# Antibody Fv design against a YcfA family protein

A phenylalanine on one of the target's strands anchors this site, offering an aromatic surface close to a histidine and a pair of lysines. The target is a YcfA family protein from the Patescibacteria group, and the binder is an antibody Fv. All structures and changes in binding described here come from computation, and none has been checked by experiment.

Target sequence: MPKLTQLKPREIEKILSNNGFVVNVSKSSHKQYFNPKTKAHTTVSFHSKAIPVGTLRSIIRQSQLNSDLFRR

Starting design: VH: EVQLVESGAEVKKPGSSVKVSCKASGGSLRGYHFSWVRQAPGQGLEWMGGIVPLFNYINYAQKFQGRVTITADRSTSTVYMELSGLRSEDTAVYYCARERLSTGGQYSELWGRGTLVTVSS VL: QSVLTQPPSASGTPGQRVTISCSGSSSIIEDNFIYWYQQLPGTAPKLLIYRNNKRPSGVPDRFSGSKSGTSASLAISGLRSEDEADYYCATYDDSSKADVFGGGTKLTVL

In silico complex, binder last:
């Protein structure tokens, strides 16, 4: 299996939105995402160019999505 | 211990409206999904609708679409359910329930004690 | 009419294992998390099982959930008289974008 690698915030957002998440757009650089089906909630920081693998793992866990969706 | 405190019992005439409140003692509505669930005497549970105040996300069961309005007031940590055009079959106990959006740790769901609404002529 | 079907009643004797079924279309049961609620007489419902098979803190491990195909099940082992209650399954319905309860099962402990 390909390794999980860092992703850009916009790449994570696209994966989340393609998998049923809605976004709370706010003035904060931290966007919040909610899945109405699963009630999952996660946050993605947009003040960095890339999200490190450790943080990405936390986002994946909170999203309750299969990690394969986040592999390149 | 956090509690959901619902407004008191009400007696209503057919054709009128009722607005039930659900106050989250111990604070914020942030990060929670709230549901309204009713139960007519001797009957099962019926989901009416829900709100995620953080996202201003509101959804209703198709049966109640057009008659139910769910709102939240973050300043008072209170969620409301208003049901219009009341009929005798709307006589029920109306529950609010709360669940956390995040699933990182222990998961629990909290229920109010219920509000009896009686619709009679 | 509910998209989730439960038997209206079930029974068992103390110490026995009893199961309560919850069935629906494959798109509803297979694709969504199943939740189970207990409602003791005169009280608000209480969450027993979330996300198919997980227990909240304070729910004994004699309550378990499972899901297979178009059916989910709540199992109660070591049945006790205090388990006499109504039991509801619940899930998310993708077509209506709303939560839904099953019709409920009245469990009698003989």
């Amino acid at each position: 299996m390909p390794k999980l690698t860092q992703l850009k915030p916009r790449e994570i957002e696209k994966i989340l939105s393609n998998n049923g998440f809605v976004v709370n757009v706010s003035k904060s650089s931290h966007k919040q995402y909610f899945n109405p089906k699963t009630k999952a909630h996660t946050t993605v920081s947009f003040h960095s160019k890339a999200i490190p693998v450790g943080t990405l793992r936390s986002i994946i866990r909170q999203s309750q999505l299969n990690s394969d969706l986040f592999r390149r | 211990e956090v509690q959901l405190v619902e407004s008191g019992a009400e007696v209503k005439k057919p054709g009128s409206s009722v607005k039930v409140s659900c106050k989250a003692s111990g604070g914020s509505l942030r990060g929670y999904h709230f549901s309204w669930v009713r139960q007519a005497p001797g009957q099962g549970l019926e989901w009416m609708g829900g709100i995620v105040p953080l996202f201003n996300y509101i959804n209703y069961a198709q049966k109640f679409q057009g008659r139910v309005t769910i709102t939240a007031d973050r300043s008072t940590s209170t969620v409301y359910m208003e049901l219009s055009g009341l009929r005798s079959e709307d006589t029920a106990v109306y529950y609010c329930a709360r669940e956390r959006l995040s699933t990182g740790g222990q998961y629990s769901e909290l229920w109010g004690r219920g509000t009896l609404v009686t619709v009679s002529s | 009419q509910s998209v989730l079907t439960q038997p209206p009643s079930a029974s068992g004797t103390p110490g026995q294992r009893v199961t309560i079924s919850c069935s629906g279309s494959s798109s509803i049961i297979e694709d969504n998390f199943i939740y189970w609620y207990q409602q003791l007489p005169g009280t608000a419902p209480k969450l027993l099982i979330y996300r198919n098979n997980k227990r909240p803190s304070g729910v004994p491990d004699r309550f378990s959930g499972s899901k297979s195909g178009t059916s989910a099940s709540l199992a109660i082992s070591g049945l006790r008289s205090e388990d006499e209650a109504d039991y509801y399954c619940a899930t998310y319905d993708d077509s209506s974008k709303a939560d839904v309860f099953g019709g409920g099962t009245k469990l009698t402990v003989l």

Numbering runs sequentially along each chain and follows no antibody scheme. At the start, VH covers target Phe34 and His41, VL surrounds target Lys37, and both chains reach target Lys39. Each trial makes one substitution in the template, meaning the best design so far.

## CDR-H3 and CDR-L1 along the target's lysines and histidine

The first trial makes VH S102K in CDR-H3, where the serine only grazes target Lys39 and His41. The substitution is predicted to be neutral, and the template keeps serine. The lysine forms main-chain hydrogen bonds with the backbone of both residues, packs against target Lys39 and bonds to the backbone of target Thr38, while VL Phe33 loses its packing on that threonine. This loss, or the cost of placing a positive charge beside a target lysine, may cancel the gains.

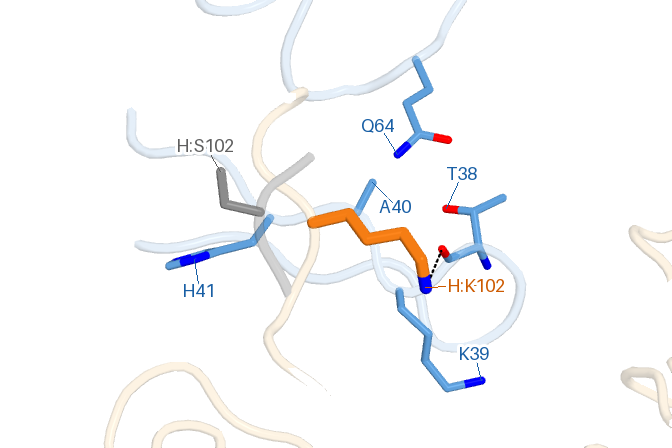
VH S102K, with the old side chain in gray, the new one in orange, and target Thr38, Lys39, Ala40, His41 and Gln64 in blue. Here and below, any dashes link polar atoms that lie close in one sampled model; the text goes by what most predictions agree on, which may be fewer bonds.

VL D31A removes an acid from CDR-L1, at a residue whose backbone hydrogen-bonds to target Lys37. The variant is neither a better nor a poorer predicted binder and is set aside. Alanine keeps the bond, which suggests that the side chain contributes little, and VH Thr103 gains a contact with target Gln62.

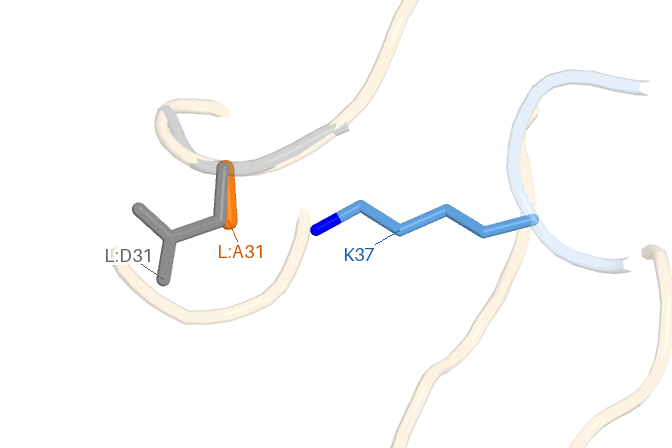
VL D31A beside target Lys37.

In the template, VH Thr103 only brushes target Gln62. Enlarging it with T103L is expected to leave binding about the same, so threonine stays. The leucine rests against target His41, but VH Phe55 and Leu101 already contact that residue, and further cover may add little.

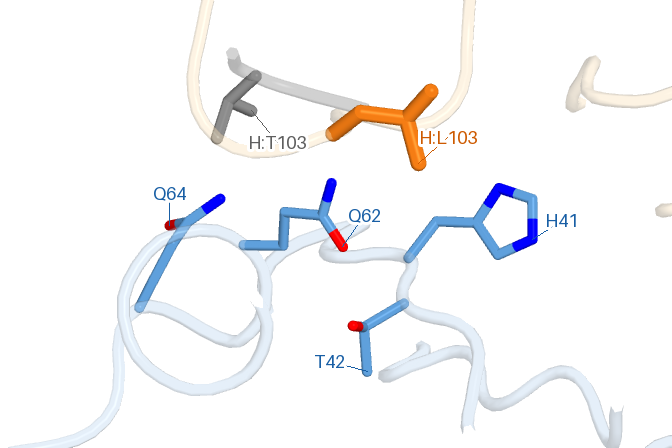
VH T103L with target His41, Thr42, Gln62 and Gln64.

## Around target Lys37 and the CDR-H1 edge

VL Y92F takes the hydroxyl off a CDR-L3 tyrosine that lies against target Lys37. The predicted effect is neutral, and the substitution is not carried forward. Phenylalanine keeps that contact and also meets target Pro36, so the ring appears sufficient for the packing here.

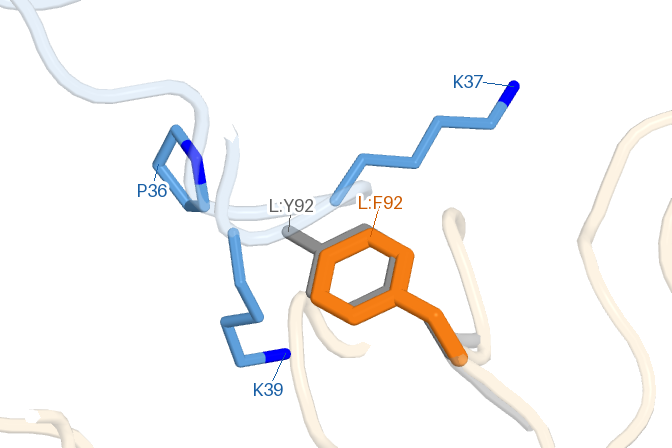
VL Y92F with target Pro36, Lys37 and Lys39.

VH R30T shortens a CDR-H1 arginine that has marginal contact with target Gln32. The result is a comparable predicted binder, leaving the template unchanged. Threonine makes no lasting contact with the target, although VH Thr103 again settles against target Gln62. The position probably lies too far out to matter much.

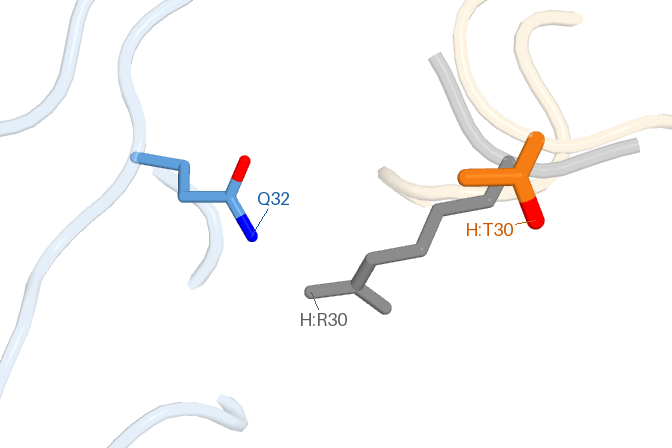
VH R30T near target Gln32.

VL Asn32 both hydrogen-bonds to target Lys37 and packs against it, and N32D turns its amide into a carboxylate. This is predicted to impair binding, so asparagine remains. The variant cannot be placed reliably on the target, leaving no contacts to explain the result. An acid beside a lysine looks attractive, but VL Asp31 and Asp94 are already near that lysine, and another negative charge may be poorly accommodated.

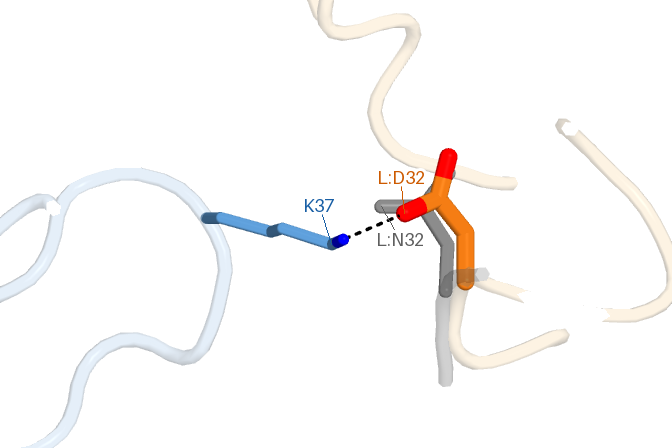
VL N32D beside target Lys37.

## CDR-H1 and CDR-L3 against the lysines

VH H33F puts a nonpolar ring in place of the CDR-H1 histidine that leans on target Lys39. Predicted binding is essentially unchanged, and histidine is retained. Phenylalanine holds the lysine contact and extends to target Phe34, an addition that is apparently too modest to count.

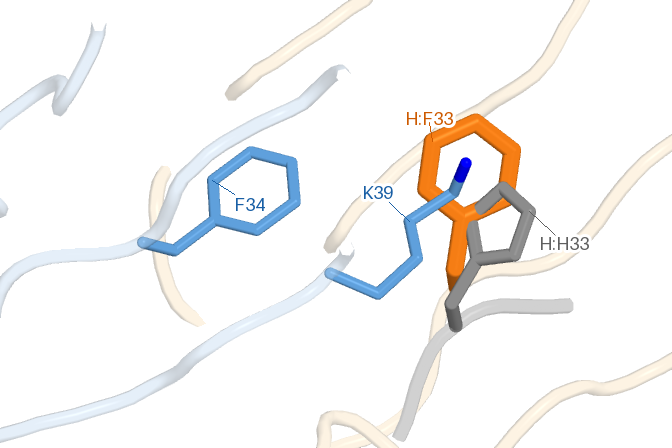
VH H33F with target Phe34 and Lys39.

VH H33Y replaces the same histidine, again next to target Lys39. It too is predicted to be neutral and is not adopted. Tyrosine packs against the lysine, while VH Glu99 ceases to do so. Together these trials suggest that different aromatic rings serve about equally well here.

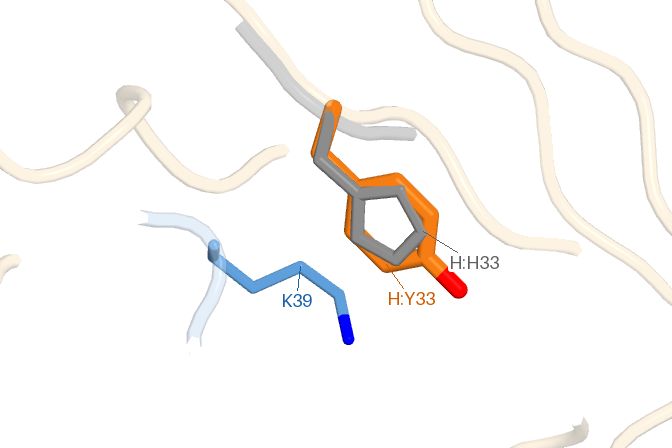
VH H33Y beside target Lys39.

In CDR-L3, VL Asp94 forms a salt bridge with target Lys37, and D94E lengthens it by a methylene. The variant is expected to be a similar binder, so aspartate stays. Glutamate loses the bridge and only skims the lysine. This particular ion pair may be worth little, as is common where water competes for the charges.

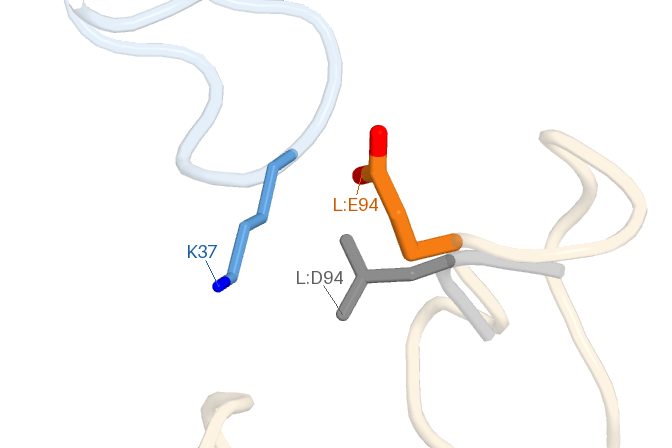
VL D94E beside target Lys37.

## CDR-H3 and CDR-H2 on the target's strands

VH Leu101 nestles against target Phe34, Lys39 and His41. L101T, which makes it shorter and more polar, gives a poorer predicted binder, and leucine is kept. No dependable model of the complex emerges. A plausible reason is that threonine cannot span the nonpolar surface formed by the two rings and the lysine's hydrocarbon stem.

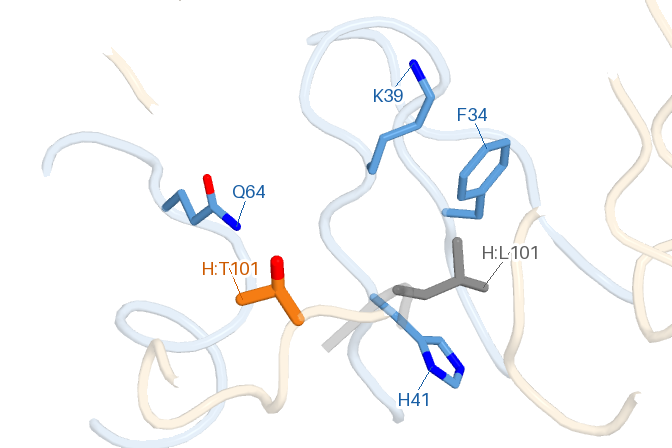
VH L101T laid onto the template's pose, with target Phe34, Lys39, His41 and Gln64.

VH S102D places an acid at the serine that lightly touches target Lys39 and His41. The substitution is predicted to be beneficial, and this variant becomes the template. The aspartate pairs its backbone with that of both target residues and hydrogen-bonds to target Gln64, while VL Asp94 gains packing against target Lys37. Lysine at VH position 102 makes the same backbone pairing without a predicted gain. The advantage therefore more likely comes from the glutamine bond, or from a negative charge near target Lys39.

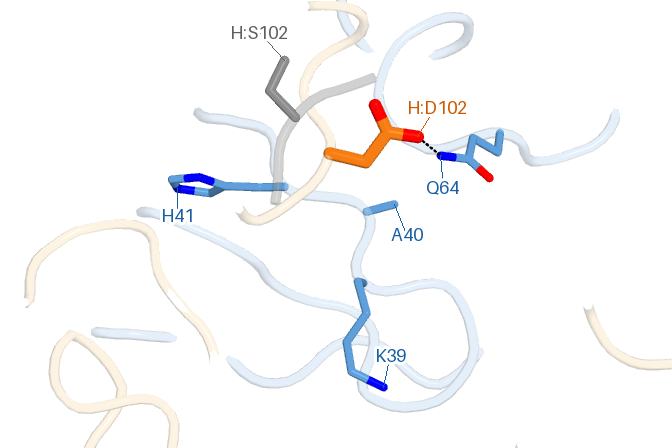
VH S102D with target Lys39, Ala40, His41 and Gln64.

On this new template, VH L101E introduces a charge where leucine contacts target Phe34, Lys39 and His41. The variant is expected to be a much weaker binder and is dropped. Its position on the target is uncertain, but burying a carboxylate against an aromatic surface probably costs more than the nearby lysine can repay. Both polar replacements point to a need for hydrophobic bulk, even though the very next position favors an acid.

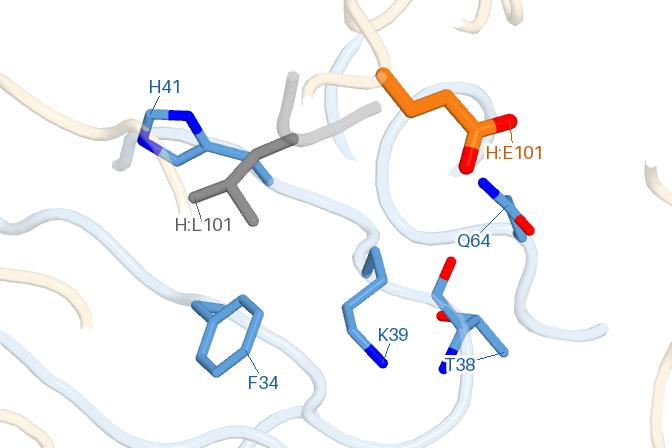
VH L101E laid onto the template's pose, with target Phe34, Thr38, Lys39, His41 and Gln64.

VH Y57G removes a CDR-H2 side chain that, in the current template, lies across target Val22, Phe34 and Pro36. The change is predicted to be strongly deleterious, so tyrosine stays. Modelling gives no trustworthy arrangement for the complex. Glycine would leave this nonpolar patch uncovered and could also loosen the loop, and the trial does not separate those effects.

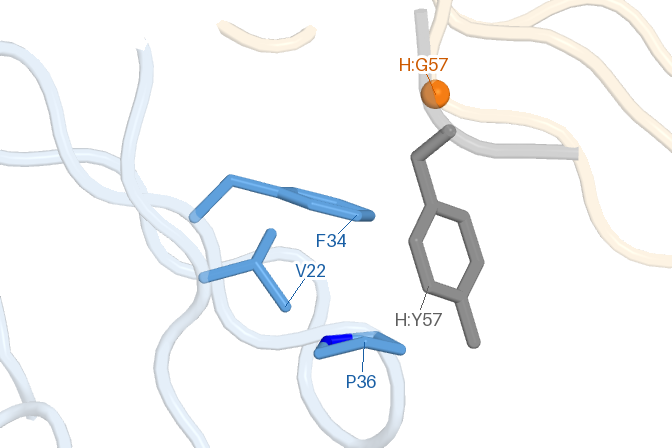
VH Y57G laid onto the template's pose, with target Val22, Phe34 and Pro36.

## VL against the target's loops

VL F33Y adds a hydroxyl to a CDR-L1 ring that now makes only glancing contact with target Thr38 and Gln64. The variant is a far better predicted binder and takes over as the template. Tyrosine packs against the threonine and hydrogen-bonds to the glutamine. The hydroxyl probably reaches a polar partner that phenylalanine cannot use, and in doing so may steady the ring against the target.

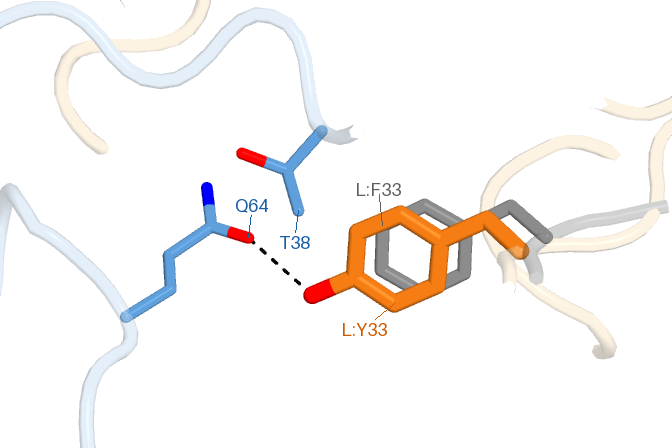
VL F33Y with target Thr38 and Gln64.

VL D94Y sets a large aromatic residue where the template's aspartate rests against target Lys37. It is predicted to impair binding severely and is not kept. The tyrosine finds no stable contact with the target. Because glutamate is tolerated in the earlier template with hardly any contact, lost packing alone seems an unlikely cause. Removal of negative charge near the lysine, or the ring's bulk within CDR-L3, fits both trials better.

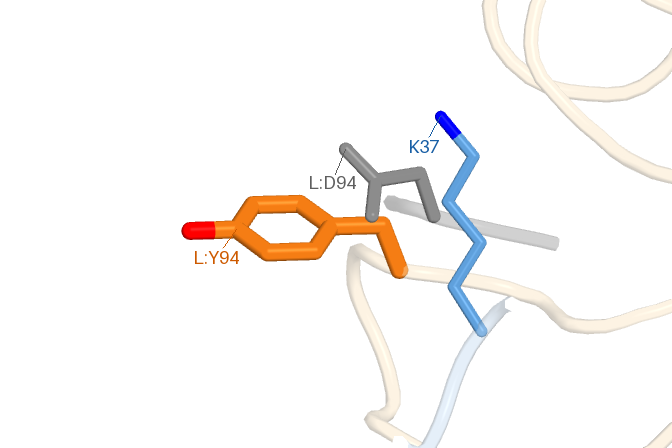
VL D94Y beside target Lys37.

## The interface as a whole

The best design overall carries VH S102D + VL F33Y. It is expected to be a much stronger binder than the starting Fv, although confidence in its modelled interface is only moderate.

Final design: VH: EVQLVESGAEVKKPGSSVKVSCKASGGSLRGYHFSWVRQAPGQGLEWMGGIVPLFNYINYAQKFQGRVTITADRSTSTVYMELSGLRSEDTAVYYCARERLDTGGQYSELWGRGTLVTVSS VL: QSVLTQPPSASGTPGQRVTISCSGSSSIIEDNYIYWYQQLPGTAPKLLIYRNNKRPSGVPDRFSGSKSGTSASLAISGLRSEDEADYYCATYDDSSKADVFGGGTKLTVL

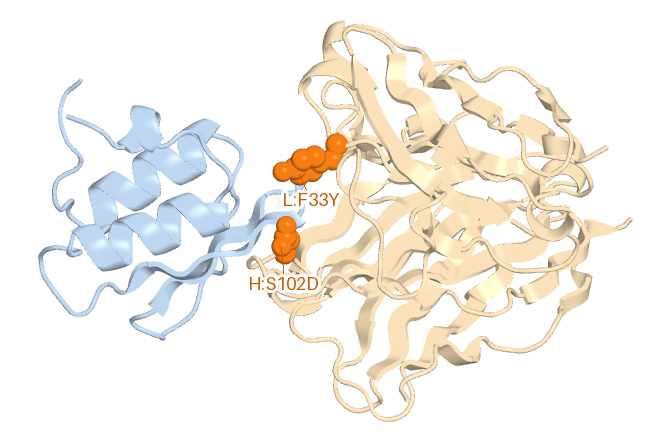
The whole final complex, with the target in pale blue, the binder in pale orange and the side chains that differ from the start as orange spheres.

The predictions favor a hydrophobic core over target Phe34, built from VH Val52, Phe55, Tyr57 and Leu101. The trials support a large ring at VH position 57 and an aliphatic side chain at VH position 101, while the case for the other two rests on modelled contacts alone. Beside that core, they favor hydrogen bonds to target Gln64 from a short acid at VH position 102 and a tyrosine at VL position 33. Target Lys39 is met by VH His33, VH Glu99 and VL Asp99, and target Lys37 by a ring at VL position 92 and an acid at VL position 94.

The substitutions tried at VH positions 30, 33 and 103 and VL positions 31 and 92 make little predicted difference, even when they add contacts. The predictions argue against a polar or charged residue at VH position 101, removal of the side chain at VH position 57, a bulky aromatic at VL position 94 and an extra acid at VL position 32. On this target, a nearby lysine is not reason enough to add a carboxylate.